Q: The target is a bacterial isopenicillin N synthase family dioxygenase: MPELRATLEAYRDRMAVLGHLVRLVALSLELDEDYFDEGFQDHVITTRLLHYPPQDGVGEGNELGAGAHTDWGLITRLYQDEVGGLEVLNADGEWVRAPHIPGTFVVNLGDLVPKLTNGLYLSNTHRVLNTTGVRRYSVPTFFDLDYDHVVTAVPTVLDENEQPGPGITTGDHLAEMLRRTYAAS

The starting minibinder is: MTREERREAREELLAELMNARGMRVVPKLPLGVFAVRLDPEAERAGDDLMKAFKRFMRDDLGVR

Predicted structure:
Amino acid sequence: MPELRATLEAYRDRMAVLGHLVRLVALSLELDEDYFDEGFQDHVITTRLLHYPPQDGVGEGNELGAGAHTDWGLITRLYQDEVGGLEVLNADGEWVRAPHIPGTFVVNLGDLVPKLTNGLYLSNTHRVLNTTGVRRYSVPTFFDLDYDHVVTAVPTVLDENEQPGPGITTGDHLAEMLRRTYAAS
Amino acid sequence: MTREERREAREELLAELMNARGMRVVPKLPLGVFAVRLDPEAERAGDDLMKAFKRFMRDDLGVR
């Protein structure tokens, strides 16, 4: 696998500058740009290589690809092939297609963001519906805050008399999501 | 403003900040999804990775 490792490392190196998106989230919330920097001293970055096989009965049913879910961490950066199939659940409970745009990657907010923003930002529910009968490949990169970082609402999203809750650490949230996912199996 | 309108305004601000920092955000997709245009070197790195991944699946794991 030397070729695959080499191309993965080159990809990560080229894309590293785009990994500072959390600072832009801070600015969008009227916080100092470096507000979250202390939570990124030993952070977790995970890149996965995902393959979605074709289905024999193309075009039928919801069980044909990745099931509906939210991302568990802070920010997901997704590089995907041209097959598409990403859909996002809107506020009315309808699935809306997020089309593949050539030459782009997708940025999507994970579960830690609504916790940091008292629900001002959402972690969208999304799925992959592969009705084409063609194999689909994607390369998500997940950005998380430090495992021990306490995630609670930032002050700029709270009303004058509102206090942040006690929060949850990044690690405790991830462990809970793992328990929920694998306990159901 | 409604909660949803506040969220949409913040998502728009985030896209504007990304553009100001040199990330080329293609028109914001609805529902909190952002598409960011790659520079040519980043696009090549992504294409190279995807080709290597597909080749590995085909040649080493027998996936067609």

A: All structures and binding changes discussed here are computed, and none has been confirmed by measurement.

Q: The first step is L13M+L14M+M23N. Is it worth making?

A: Probably not; binding is predicted to fall. Both new methionines still meet the target's Ser28, but Met14 trades Leu24 for Leu109. Binder Met23 lies against the target's Leu18, Leu21 and Leu24, which Asn23 hardly reaches. A polar amide probably suits that greasy patch poorly. The starting design remains the template.

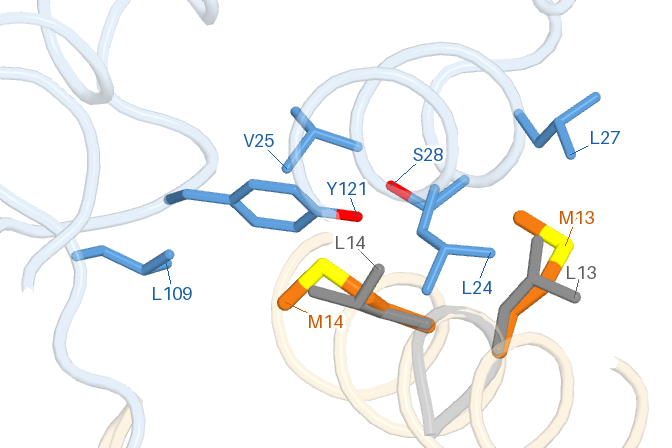
L13M and L14M near target Leu24, Val25, Ser28 and Leu109, with old side chains gray, new ones orange and target residues blue. Throughout, dashed lines are the polar contacts of just the one model drawn; the description keeps to bonds found in a majority of the models.

Q: Does L13I+R21E+L49Y outperform the template?

A: No, it is predicted to underperform. Ile13 keeps its contact with target Ser28. Glu21 loses arginine's salt bridge to target Glu33 and may repel it. In the binder's second helix, Tyr49 adds target Leu4 to leucine's contacts, but could crowd the site around Leu8, Tyr11 and Val139.

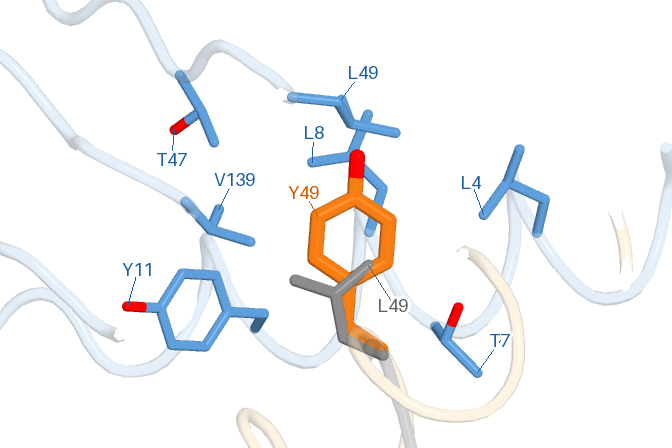
L49Y among target Leu4, Thr7, Leu8, Tyr11, Leu49 and Val139.

Q: Would E43D be worth keeping?

A: Not especially; predicted binding barely changes. Either acid only grazes the target's Tyr79 and Gly103, so shortening it probably has little to disturb. The template stands.

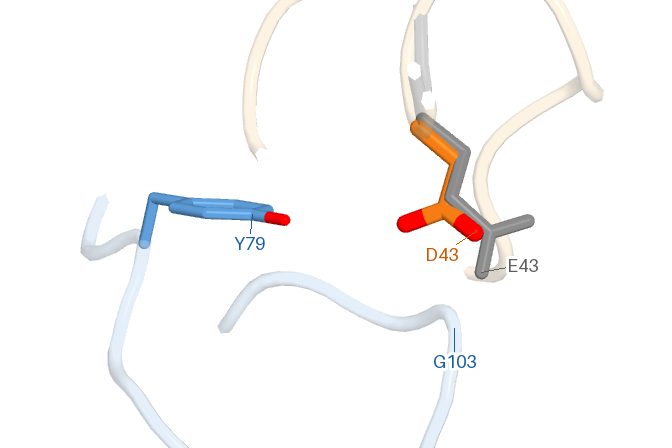
E43D beside target Tyr79 and Gly103.

Q: Would you expect R10I+M23V+V33N to loosen the binder's hold?

A: Yes, the modelled hold loosens. Arg10, in the first helix, forms a salt bridge with target Glu30 and a hydrogen bond to the Ser28 backbone. Isoleucine can make neither and rests against target Leu29 and Tyr121. Val23 loses methionine's leucine contacts, while position 33 stays marginal. Either loss could explain the drop.

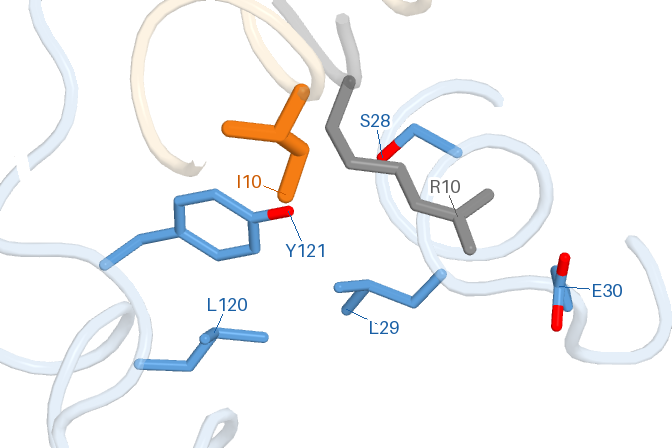
R10I with target Ser28, Leu29, Glu30, Leu120 and Tyr121.

Q: What should K54F do to binding strength?

A: Probably nothing, going by the prediction. Lysine in the second helix already leans on target Tyr137, and phenylalanine does the same while adding Arg135. Small contacts lost elsewhere may offset that. Lys54 stays.

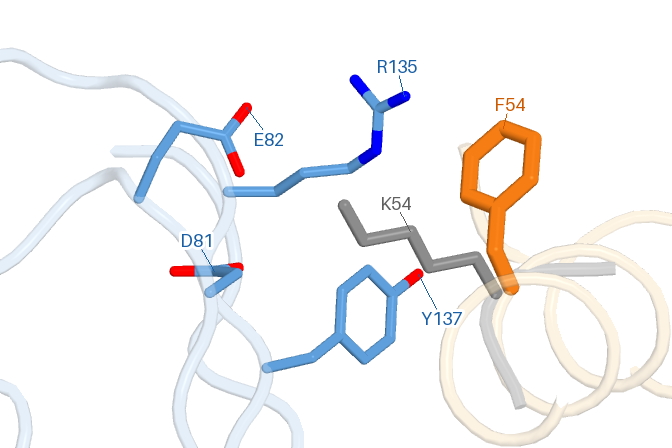
K54F near target Asp81, Glu82, Arg135 and Tyr137.

Q: In which direction does R10A+M18R+A42V push binding?

A: Downward, in the model. Ala10 keeps a backbone hydrogen bond to target Tyr121 but gives up arginine's bonds to Ser28 and Glu30. Arg18 largely loses methionine's contact with target Leu24, and Val42 remains peripheral. Both steps replacing Arg10 fare worse, suggesting its charge and reach matter, though neither isolates it.

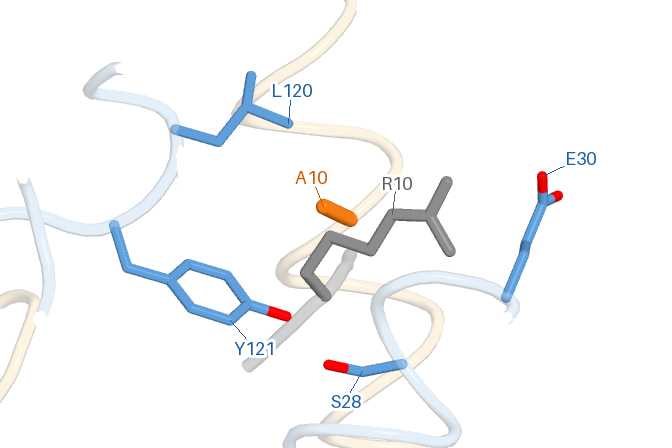
R10A with target Ser28, Glu30, Leu120 and Tyr121.

Q: I'm thinking about G46A. Is it worth it?

A: Probably, yes; a gain in binding is predicted. Gly46, in the second helix, scarcely meets the target, whereas alanine's methyl nestles against its Tyr11, Tyr79 and Phe105. It likely fills a small aromatic hollow, and alanine also favors a helix more than glycine does. This becomes the template.

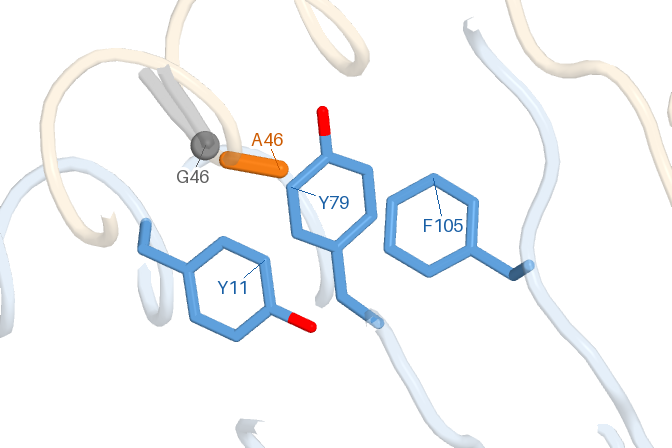
G46A among target Tyr11, Tyr79 and Phe105.

Q: Is it fair to say F34W beats that template?

A: No, predicted performance is on par. This strand residue pairs its backbone with target Val107 and rests its ring against it. Tryptophan preserves both interactions and extends to Leu109, without a clear benefit. The template is unchanged.

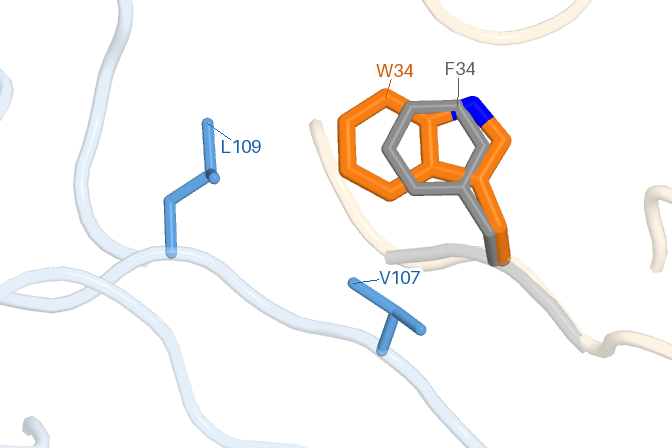
F34W beside target Val107 and Leu109.

Q: If L31G were adopted, would it help binding?

A: Not particularly; little change is expected. Leucine in this binder loop touches target Asn90, while glycine only brushes Leu122 and Asn124. The side chain seems to contribute little, and the template stays as it is.

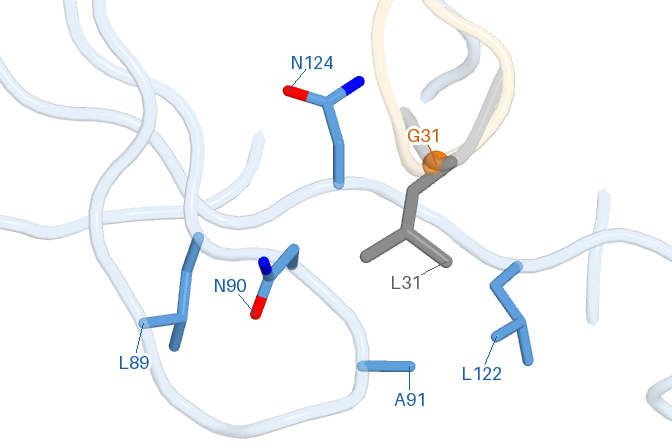
L31G near target Asn90, Ala91, Leu122 and Asn124.

Q: Would R21N+L29Y+E41V weaken the hold?

A: No, it is predicted to tighten, and this is the new template. On the binder's first strand, Leu29 touches target Ala98. Tyr29 spreads across Ala98, Pro99 and Ile101 and hydrogen-bonds to the Ala98 and Pro99 backbone. Asn21 and Val41 give up salt bridges to target Glu33 and Arg14, yet keep touching Leu24 and Arg14, respectively. Tyrosine is a plausible source of the gain, but it is not tested alone.

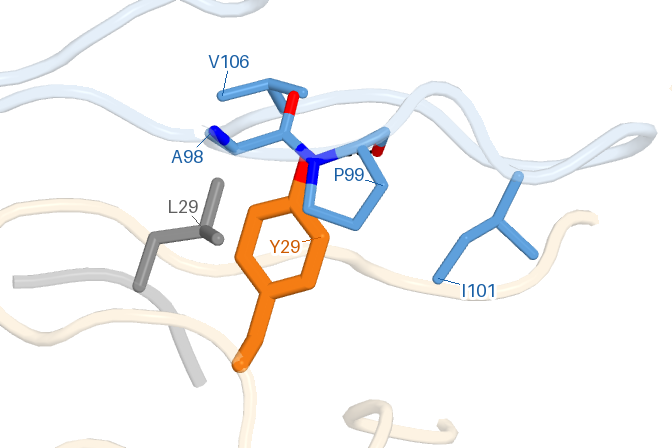
L29Y with target Ala98, Pro99, Ile101 and Val106, the old binder laid onto the new pose.

Q: What would you expect from G32A+V36T+K54V?

A: Much weaker predicted binding. Thr36 keeps the strand's backbone pairing with target Phe105 but loses valine's side-chain contact, perhaps because a hydroxyl suits that nonpolar surface poorly. Ala32 gains a backbone bond to target Leu109, though replacing glycine may strain the loop. Val54 still meets target Tyr137. These contacts don't fully explain so large a drop.

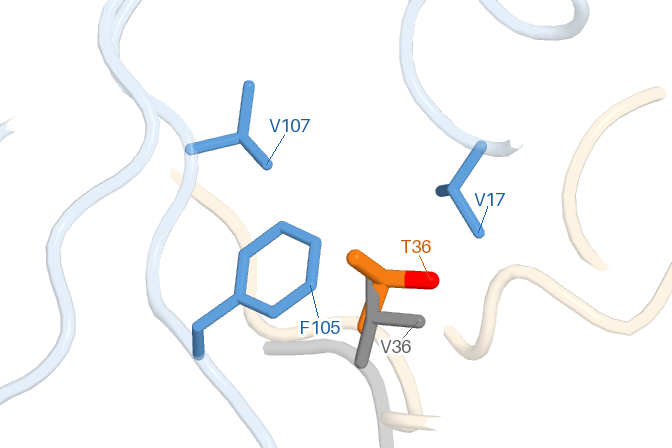
V36T near target Val17, Phe105 and Val107.

Q: Which way does R6Y+L38N+A46F move binding?

A: Sharply downward, by prediction. Binder Leu38 sits in a loop against the target's Met15, Tyr79, Gly103, Thr104 and Phe105. Asparagine gains a hydrogen bond to Arg77 and keeps the backbone bond to Gly103, but its packing shrinks to Phe105. Phe46 reaches target Val139 and may overfill the hollow that suits alanine. Tyr6, like arginine, touches target Leu120.

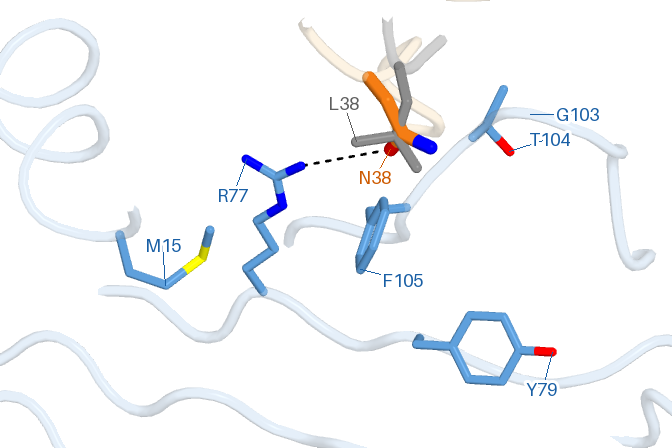
L38N among target Met15, Arg77, Tyr79, Gly103, Thr104 and Phe105.

Q: Is E11P+R55Y+M57P worth making?

A: Probably not; a large fall in binding is predicted. Pro11 mostly loses contact with target Tyr121, Tyr55 forfeits the salt bridge to Glu3, and Pro57 drops methionine's contacts with His51 and Tyr137. Proline also lacks the backbone hydrogen a helix needs, so both binder helices may be distorted.

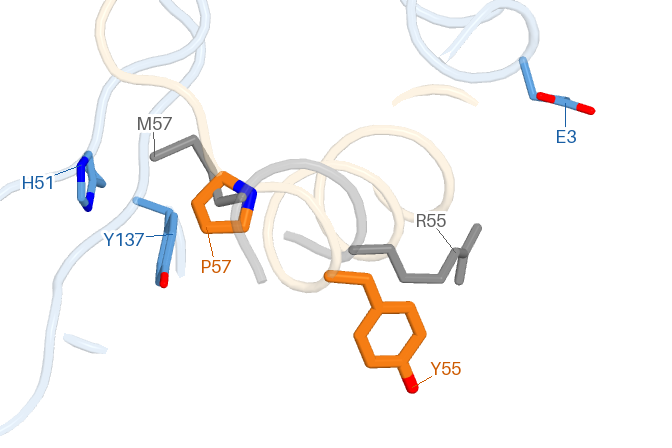
R55Y and M57P with target Glu3, His51 and Tyr137.

Q: Does L14D+V36A+L38H do better than the template?

A: No, it is predicted to do far worse, and the model cannot place the binder reliably. In the template, Leu14 contacts target Leu24, Val25 and Ser28, while Val36 and Leu38 both meet Phe105. Adding charge, removing bulk and introducing a polar ring plausibly undermine these hydrophobic anchors, but there are no dependable new contacts to compare.

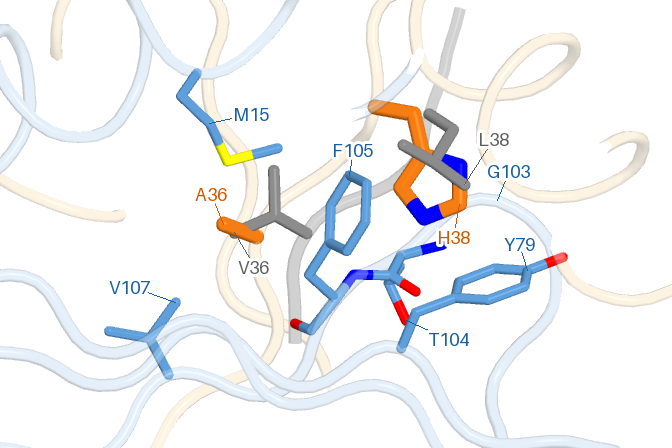
V36A and L38H with target Met15, Tyr79, Phe105 and Val107.

Q: Would L31M+F34A+F56K be worth keeping?

A: No, predicted binding declines. Ala34 retains backbone pairing with target Val107 but has no ring to lay against it. Lys56 still touches target Met1 and Leu4, though it brings charge to nonpolar neighbors. Position 31 remains marginal, so the lost aromatic rings are the likelier cause.

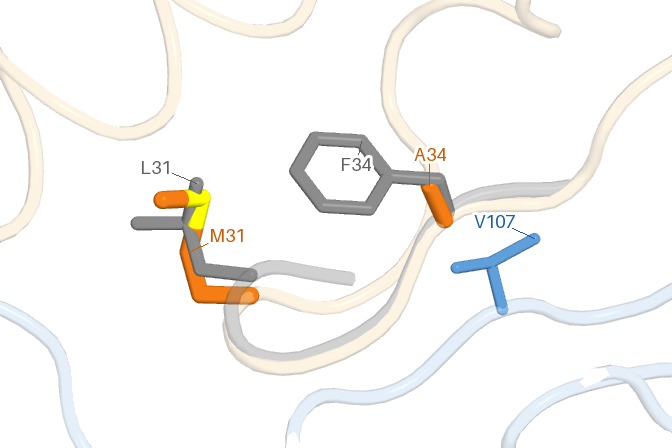
L31M and F34A, with target Val107 shown.

Q: Would you expect P27R+F34W+D48E to loosen the hold?

A: No, the computed hold tightens, and these mutations are kept. Pro27 has no stable target contact, whereas arginine lies against Ile101 and may also suit the first strand better. Trp34 again adds target Leu109, and Glu48, like aspartate, only skims Thr7. Since F34W alone makes little difference on an earlier template, Arg27 or the combination may be responsible.

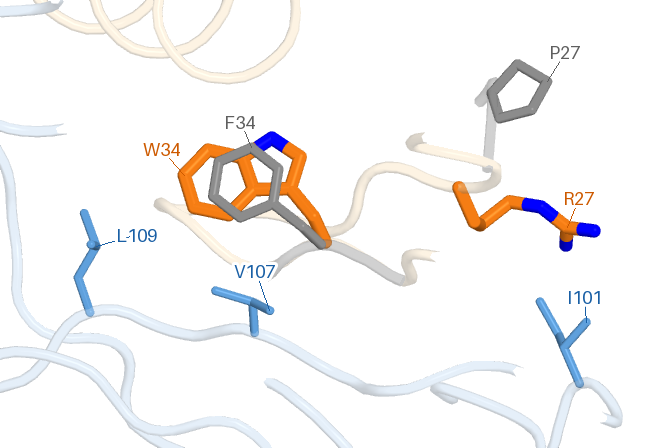
P27R and F34W beside target Ile101, Val107 and Leu109.

Q: Which design is best overall?

A: The one carrying R21N+P27R+L29Y+F34W+E41V+G46A+D48E, which is predicted to bind far better than the start, with a confidently modelled interface.

Its sequence is: MTREERREAREELLAELMNANGMRVVRKYPLGVWAVRLDPVAERAADELMKAFKRFMRDDLGVR

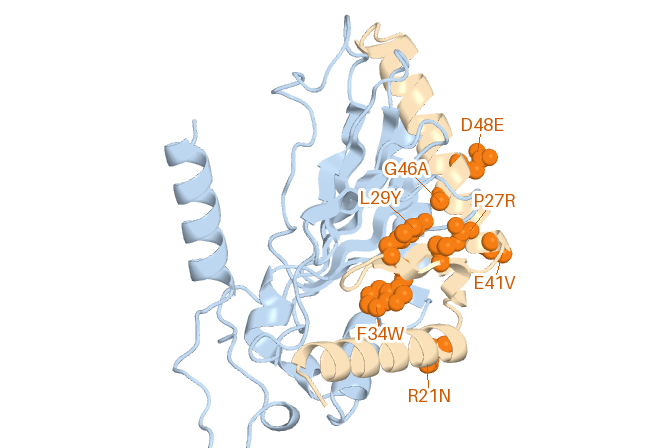
The final complex, with the target pale blue, the binder pale orange and side chains that differ from the start as orange spheres.

Q: What does this target want from a binder?

A: The predictions favor a strand paired with the target's Phe105 and Val107, flanked by helices covering hydrophobic patches. On the binder, that means an aromatic ring at 34, valine at 36 and leucine at 38. The first helix does best with Leu14 and nearby Met23 facing the target's leucines, and Arg10 reaching its Ser28 and Glu30.

In the second helix, alanine at 46 is the one gain shown by a single mutation. The best design also retains Leu49, Phe53, Phe56 and Met57 for packing, and Arg55 opposite target Glu3. Arg27 and Tyr29, along the target's stretch from Ala98 to Ile101, belong to improved combinations. Binder positions 31, 43 and 54 tolerate the single mutations tried, and the salt bridges from 21 and 41 appear dispensable.

The predictions argue against polar or undersized residues at the hydrophobic anchors, bulky rings at 46 or 49, and prolines within the helices, although each warning comes from mutations made in combination.